# Fitting a helical minibinder to a Biomphalaria C-type lectin domain

How do you cover a patch of aromatic and aliphatic side chains while also satisfying the polar loops next to it? That is the problem at this site on a C-type lectin domain-containing protein from Biomphalaria, where nonpolar surface lies alongside exposed backbone groups and charges of both signs. All structures and outcomes here are a model's predictions, and none was measured in a lab.

The target sequence, possibly one domain of the protein: MKALVCTVCLLLLSIAHSQQINCSWALNNFRKAYFKASSCFNSTTYLLSKEDIFYYPSFGQAMCALAGGYLAEINTKQELDYVKNFVASQGSGFWAVMLGGTDEVQEGKWVNRYSGTPVVPFWYRTEPDDTIHQQNCQCMFKPYSWELGDIACVYNSKQDVGFLCEVESVN

The starting 83-residue minibinder: DLKFIIKILANFLKQNGTNDKEFLIFLLKQIIKALKNMKYPDAEDKELIKDLEKLVNELEDDDDDDDDDDDDDFEFLLKRIKD

In silico complex, binder last:
């Protein structure tokens, strides 16, 4: 019985040790390497892409997935205000930051790409203003104090446009 | 462009001292899983899913025959970074 108990304890320690070679280490290191992280807001952490790393913010959805999230989907005024303050506080050189909203399928019908929910229309003044259906991705604009607008989804200016992820702070 | 994503992943692996092909496959699969969970993927997301699935299949098939083939694929990615 004592030998069996020692064997079981050693097996449990070995199992616990192998489980520490895991996704959370990779996730945390990826976030630290490529993102600036917010504090927690309503169980959500926001990650702003670092400058001079990403040439193609249109790949932001895939990069957010590696960080354990998706392009941010702004659902309340309180969330918008928090995210605007967070992005502004980072002092980045971006003039725009891409988010998860799109009207690619039907002009004027904005949906959140990850959740499928309708975009809440927190648009700056007359945004979106794409009358010819060429600006189908939601963004935050620095000249509008990070208020919401639309931008071309295919954008290759790597130093001028960033993207924002959201990650749920649940186990 | 898939090459950009591979460059980001290769640089990440290099910075963490981990050049494990299995870990690269794991990261690629995490991207695929997350993109497939989207309710409204656009045409670029759908194309990326297809390209990533093809790459993962190619990397997994090489494991069956020869350990040295894994190093060749990873060296190809590293060569792209130097360019």
């Amino acid at each position: 019985m004592k030998a069996l108990v020692c064997t079981v304890c050693l097996l449990l320690l070995s199992i616990a040790h192998s489980q520490q070679i895991n996704c959370s280490w990779a996730l945390n290191n990826f976030r630290k390497a490529y993102f600036k992280a917010s504090s927690c807001f309503n169980s959500t952490t926001y990650l702003l892409s670092k400058e001079d790393i990403f040439y193609y913010p249109s790949f932001g959805q895939a990069m957010c997935a590696l960080a354990g999230g998706y392009l941010a989907e702004i659902n309340t005024k309180q969330e918008l205000d928090y995210v605007k303050n967070f992005v502004a506080s980072q002092g980045s050189g971006f003039w725009a930051v891409m988010l998860g909203g799109t009207d690619e399928v039907q002009e004027g019908k904005w949906v959140n790409r990850y959740s499928g929910t309708p975009v809440v229309p927190f648009w700056y003044r007359t945004e979106p203003d794409d009358t010819i259906h060429q600006q189908n991705c939601q963004c935050m604009f620095k000249p509008y104090s990070w208020e919401l607008g639309d931008i071309a989804c295919v954008y290759n200016s790597k130093q001028d446009v960033g993207f924002l992820c959201e990650v749920e702070s649940v186990n | 462009d898939l090459k950009f994503i591979i460059k980001i992943l290769a640089n990440f692996l290099k910075q963490n001292g981990t050049n494990d092909k299995e870990f690269l496959i794991f990261l690629l699969k995490q991207i695929i899983k997350a993109l497939k969970n989207m309710k409204y993927p656009d045409a670029e997301d759908k194309e990326l899913i297809k390209d990533l699935e093809k790459l993962v299949n190619e990397l997994e098939d090489d494991d069956d025959d020869d350990d040295d083939d894994d190093d060749d694929d990873f060296e190809f990615l590293l060569k792209r970074i130097k360019d």

Binder helix 1 lies across target F30, Y34, F59 and M63, and helix 2 covers target A62, A65 and L66. The following loop runs along target R113 and Y114 into helix 3. Every step mutates the current lead, meaning the best design so far. Residues belong to the binder unless marked as the target's.

## Step 1: E to L at position 44

Changing E to L at position 44 leaves expected binding about the same. The glutamate on helix 3 only grazes target S58 and V154. Leucine settles against target S58, while F4 loses target Y55. With no net gain, the starting design remains the current lead.

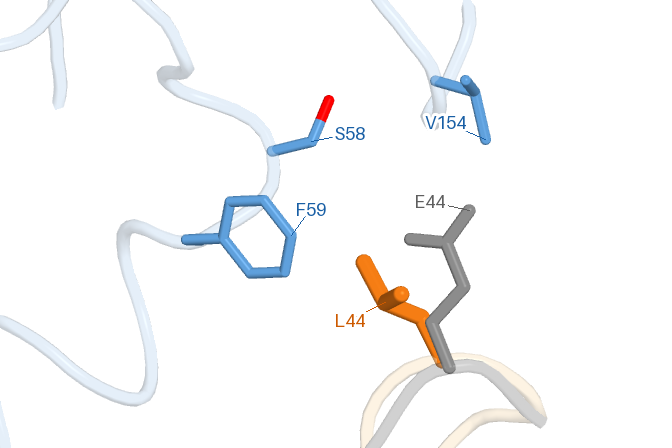
E to L at position 44, with the old side chain gray, the new one orange, and target S58, F59 and V154 blue. Here and below, any dashes link polar atoms that lie close in one sampled model; the text follows the consensus of the predictions, so the two can differ.

## Step 2: F to S at position 12, Q to V at position 30

With F to S at position 12 and Q to V at position 30, the design is expected to be a much weaker binder. F12 lies against target A26, N29, F30 and Y34, whereas Q30 has no lasting contact. The mutant cannot be placed reliably, so losing the ring is a likely but unisolated cause.

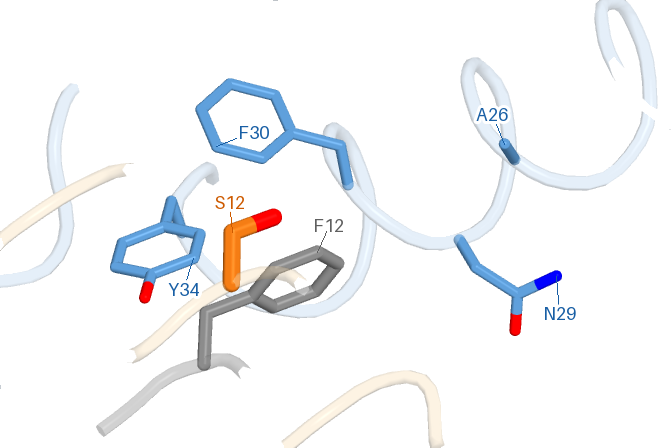
F to S at position 12, near target A26, N29, F30 and Y34.

## Step 3: F to Q at position 4, L to M at position 9

A weaker binder is expected from F to Q at position 4 plus L to M at position 9. F4 rests on target Y55, Y56 and F59, which glutamine only brushes. Methionine likewise skims target L66, where leucine packs, and L27 loses that residue too. Either mutation could be loosening the nonpolar fit.

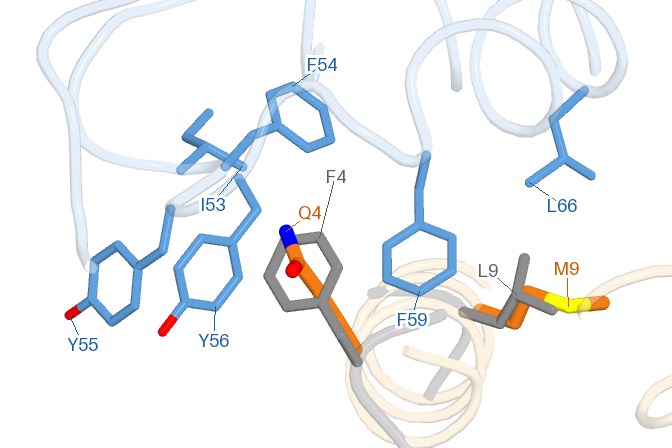
F to Q at position 4 and L to M at position 9, with target Y55, Y56, F59 and L66.

## Step 4: F to Y at position 12, A to L at position 34

Pairing F to Y at position 12 with A to L at position 34 is expected to give a far weaker binder. No dependable bound arrangement emerges. The added hydroxyl may suit target F30 and Y34 poorly, or leucine may be too large where alanine meets target A65.

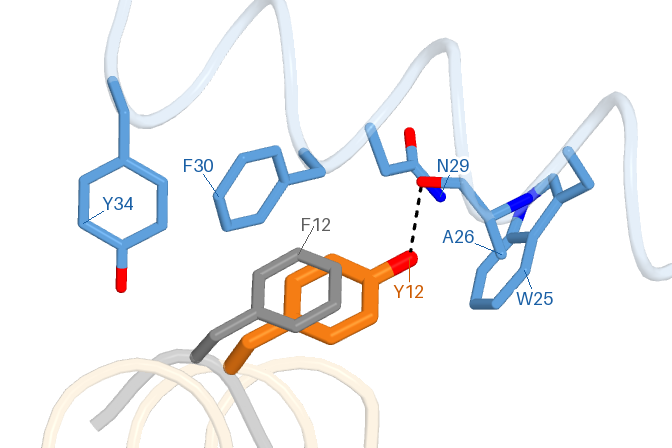
F to Y at position 12, among target W25, A26, N29, F30 and Y34.

## Step 5: F to M at position 12

On its own, F to M at position 12 is expected to make a weaker binder. Of the ring's four packing partners, methionine keeps only target F30. Hydrogen bonds from the I8 backbone to target Y34 and from N16 to target N29 also disappear. Being hydrophobic seems insufficient without the broad, flat ring.

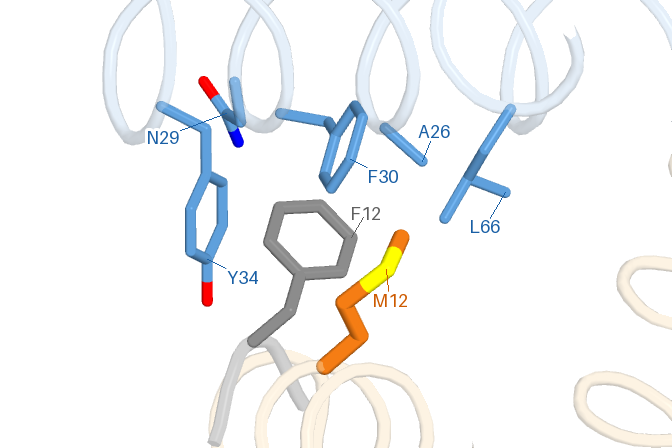
F to M at position 12, with target A26, N29, F30, Y34 and L66.

## Step 6: N to Q at position 16, E to Q at position 47

The variant with N to Q at position 16 and E to Q at position 47 is expected to be a stronger binder, and becomes the current lead. Q16 keeps the hydrogen bond to target N29 and packs there instead of on target W25. Position 47 loses a negative charge but has no persistent contact either way. The longer amide may fit better, though neither mutation is tested alone.

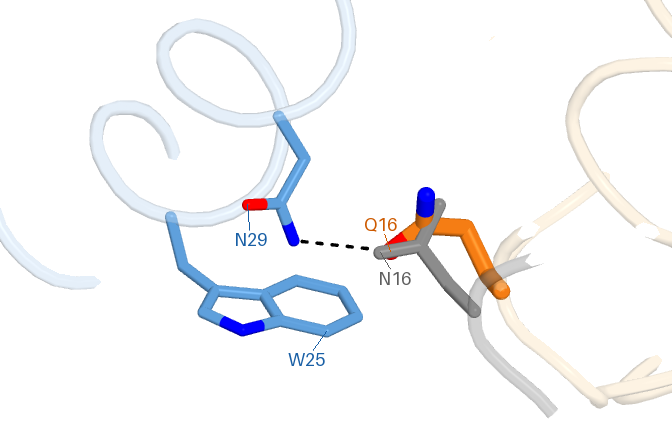
N to Q at position 16, beside target W25 and N29.

## Step 7: F to I at position 4, N to R at position 37

Combining F to I at position 4 with N to R at position 37 is expected to yield a much weaker binder. Isoleucine still reaches target Y55 and F59, and arginine adds a hydrogen bond to target Y114. Elsewhere, N11 loses a hydrogen bond to target Y34, and D45 leaves target S58. The local contacts do not explain so large a drop.

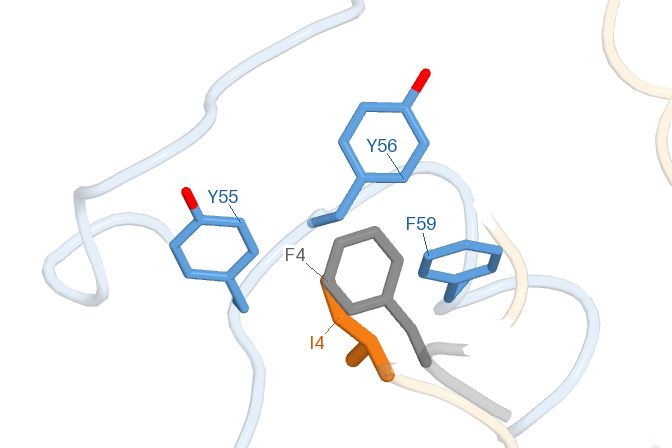
F to I at position 4, facing target Y55, Y56 and F59.

## Step 8: Q to D at position 16, F to L at position 26

Expect a far weaker binder from Q to D at position 16 with F to L at position 26. The shorter, charged aspartate touches target W25 but loses the hydrogen bond to target N29. Leucine scarcely reaches target C23, where the ring rests. The binder also shifts, so the cost may extend beyond these positions.

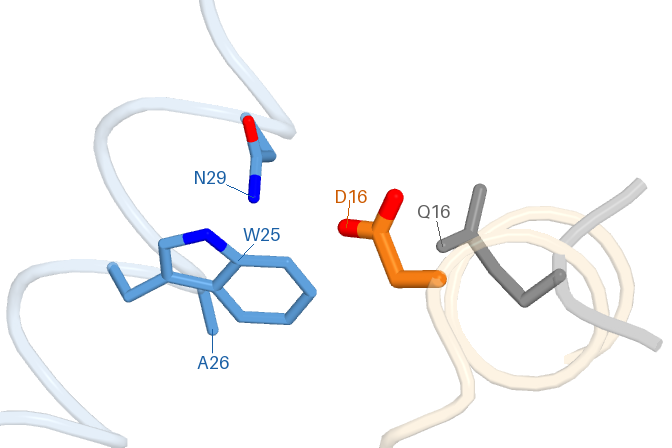
Q to D at position 16, with target W25, A26 and N29.

## Step 9: F to Y at position 4

After F to Y at position 4, the design is expected to be a weaker binder. Tyrosine keeps target F59 and hydrogen bonds to the backbone of target Y55. However, I5 loses target A62, and I8 loses target F59 and its backbone bond to target Y34. Accommodating the hydroxyl may unsettle helix 1.

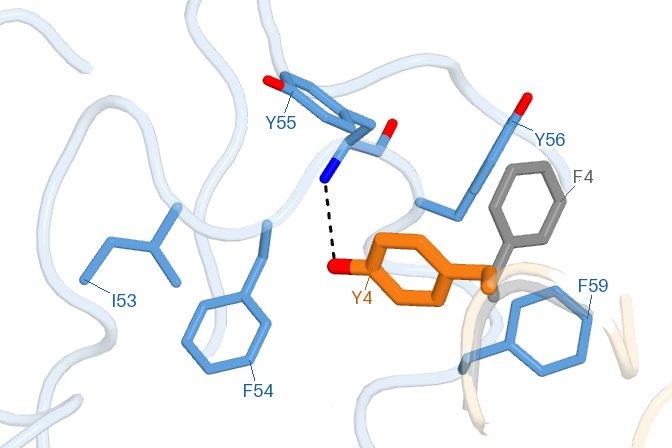
F to Y at position 4, near target F54, Y55, Y56 and F59.

## Step 10: F to M at position 12

Made in the current lead, F to M at position 12 is expected to produce a much weaker binder. Packing on target N29, F30 and Y34 shrinks to target F30 alone, and I8 again loses its backbone bond to target Y34. Both backgrounds thus point to a preference for the ring.

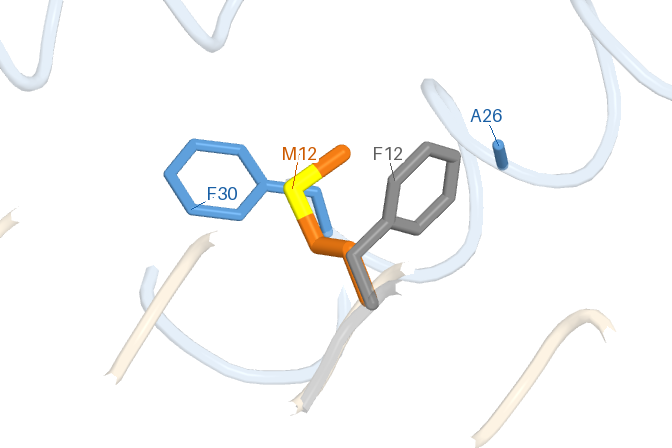
F to M at position 12, with the old binder overlaid on the new pose near target A26 and F30.

## Step 11: I to W at position 8, D to L at position 45

Together, I to W at position 8 and D to L at position 45 are expected to make a weaker binder. Tryptophan adds target E51, I53 and F163 but gives up target F30, while N11 loses its bond to target Y34. Leucine contacts target S58 as aspartate does, but its side chain cannot hydrogen bond. Touching more residues need not mean fitting better.

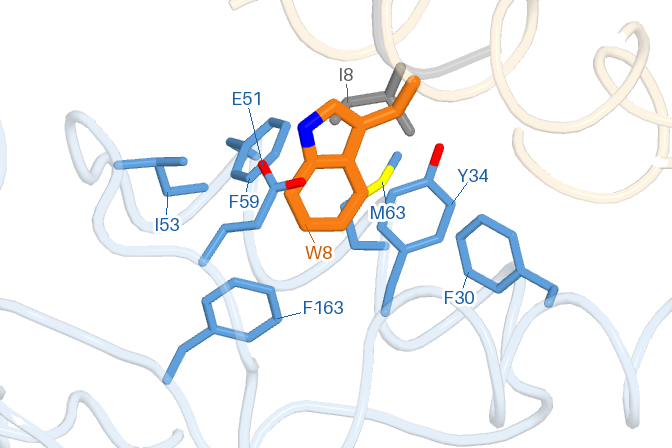
I to W at position 8, among target F30, Y34, E51, I53, F59, M63 and F163.

## Step 12: L to Y at position 27, E to V at position 44

The prediction for L to Y at position 27 with E to V at position 44 is a weaker binder. Tyrosine trades target L66 for target A26. Valine gains target F59, which I8 loses. These exchanges may cost more nonpolar packing than they supply.

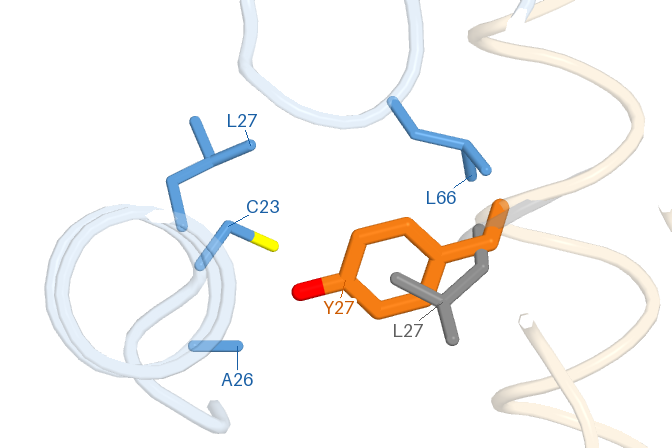
L to Y at binder position 27, with the target's C23, A26, L27 and L66.

## Step 13: L to A at position 9

Mutating L to A at position 9 is expected to leave a far weaker binder. Alanine cannot keep leucine's contact with target L66, the binder moves, and I5 and I8 lose contacts. Leucine's bulk probably helps seat helix 1.

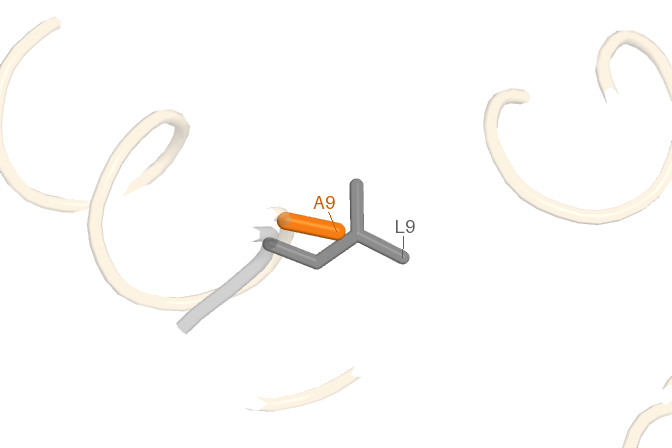
L to A at position 9, with the old binder overlaid on the new pose and no target residue near enough to draw.

## Step 14: D to S at position 42

A stronger binder is expected from D to S at position 42, which joins the current lead. Aspartate forms a salt bridge with target R113 but also sits near the negative target E104. Serine only brushes both, while Y40 gains target V105 and D45 now hydrogen bonds to target S58. Relieving repulsion plausibly outweighs losing the salt bridge.

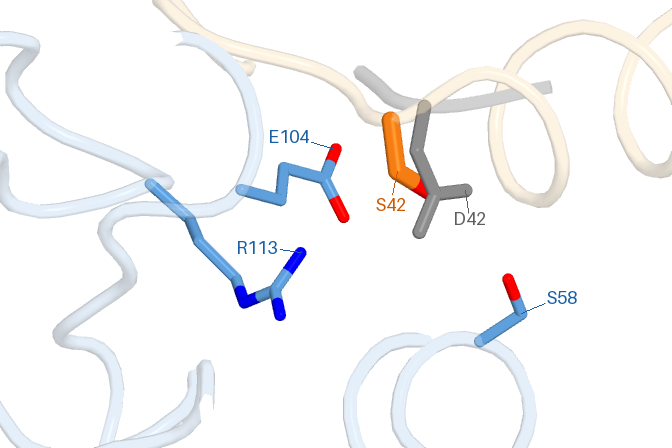
D to S at position 42, near target S58, E104 and R113.

## Step 15: I to Q at position 8, Y to D at position 40

With I to Q at position 8 and Y to D at position 40, a much weaker binder is expected. Glutamine adds a hydrogen bond to target Y34 but loses target F30. Aspartate keeps the backbone bond to target R113 while losing packing on target V105 and R113. Both put more polar groups where nonpolar surface is probably useful.

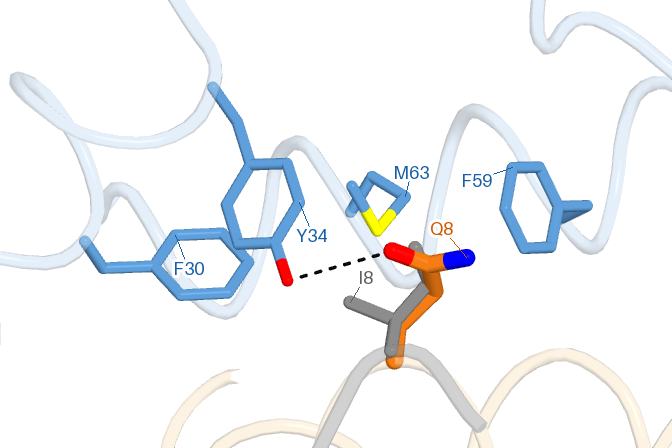
I to Q at position 8, facing target F30, Y34, F59 and M63.

## Step 16: E to Q at position 22, P to Q at position 41

The design with E to Q at position 22 and P to Q at position 41 is expected to be a stronger binder, and takes over as the current lead. Proline grazes target R113, and neither glutamine contacts the target consistently. Y40 gains packing and a hydrogen bond with target E104, although L9 loses target L66 and N37 loses target Y114. A freer loop or reduced negative charge might help indirectly.

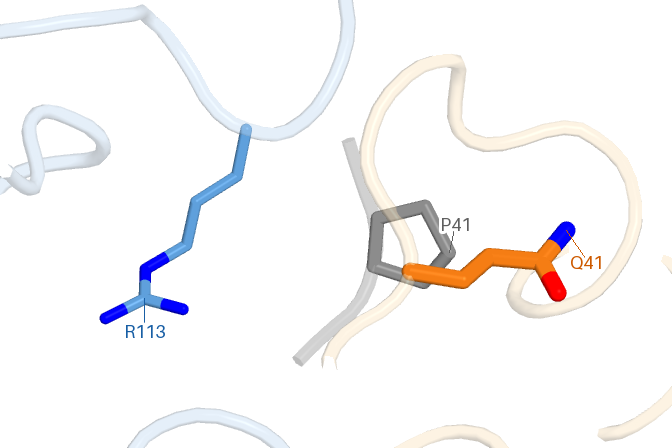
P to Q at position 41, beside target R113.

## Step 17: M to I at position 38, N to K at position 57

Introducing M to I at position 38 and N to K at position 57 is expected to give a weaker binder. Isoleucine keeps target Q61 and Y114 but misses target R113, and Y40 loses target E104. Position 57 has no stable contact either way. A branched side chain may suit this loop less than flexible methionine.

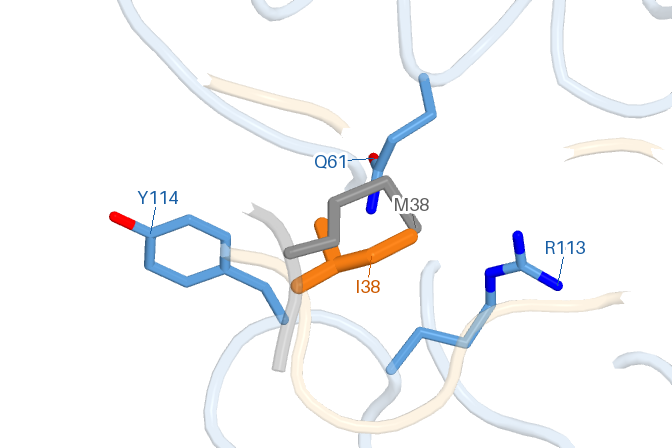
M to I at position 38, with target Q61, R113 and Y114.

## Step 18: I to T at position 31, M to I at position 38

For I to T at position 31 with M to I at position 38, the expectation is a weaker binder. The smaller, polar threonine keeps target L66 but loses target A62. Here I38 retains all of methionine's partners, so losing target R113 cannot explain both isoleucine variants, and neither isolates that mutation.

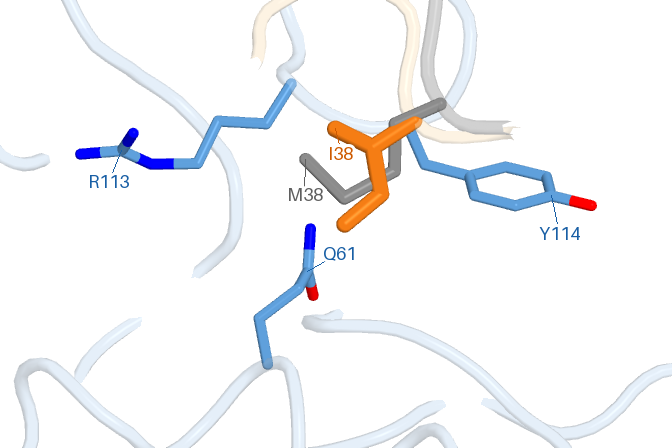
M to I at position 38, alongside target Q61, R113 and Y114.

## The final design and what this target favors

The best design overall comes from step 16: DLKFIIKILANFLKQQGTNDKQFLIFLLKQIIKALKNMKYQSAEDKQLIKDLEKLVNELEDDDDDDDDDDDDDFEFLLKRIKD

It carries N to Q at position 16, E to Q at positions 22 and 47, P to Q at position 41, and D to S at position 42. It is expected to be a much stronger binder than the start, and its interface is modelled with confidence.

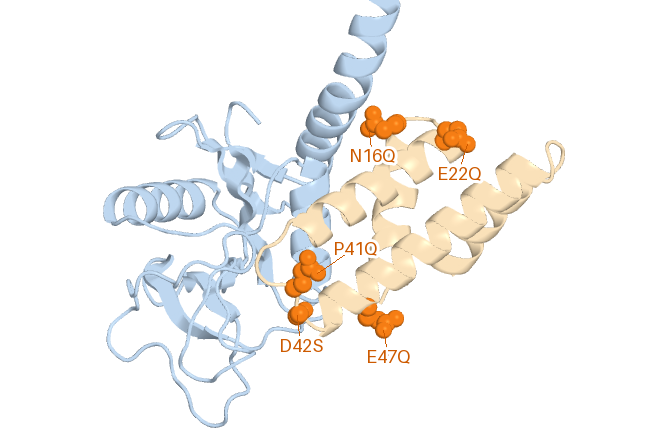
The final complex, with the target pale blue, the binder pale orange and the mutated side chains as orange spheres.

The predictions favor a closely fitted hydrophobic face on helix 1: phenylalanine at position 4 against target Y55, Y56 and F59, and phenylalanine at position 12 against target F30 and Y34. Leucine is favored over alanine at position 9, although its direct contact is absent from the final model. Paired mutations suggest, less firmly, keeping aliphatic I8, L27 and I31, small A34 and flexible M38.

Around that face, they favor a neutral amide at position 16 beside target N29, backbone pairing of K39 and Y40 with target Y114 and R113, and tyrosine at position 40 against target E104 and V105. Position 42 does better with a small, neutral side chain.

They argue against an acid beside target E104, and against shrinking the hydrophobic anchors or adding polar groups to them, even when that buys a hydrogen bond.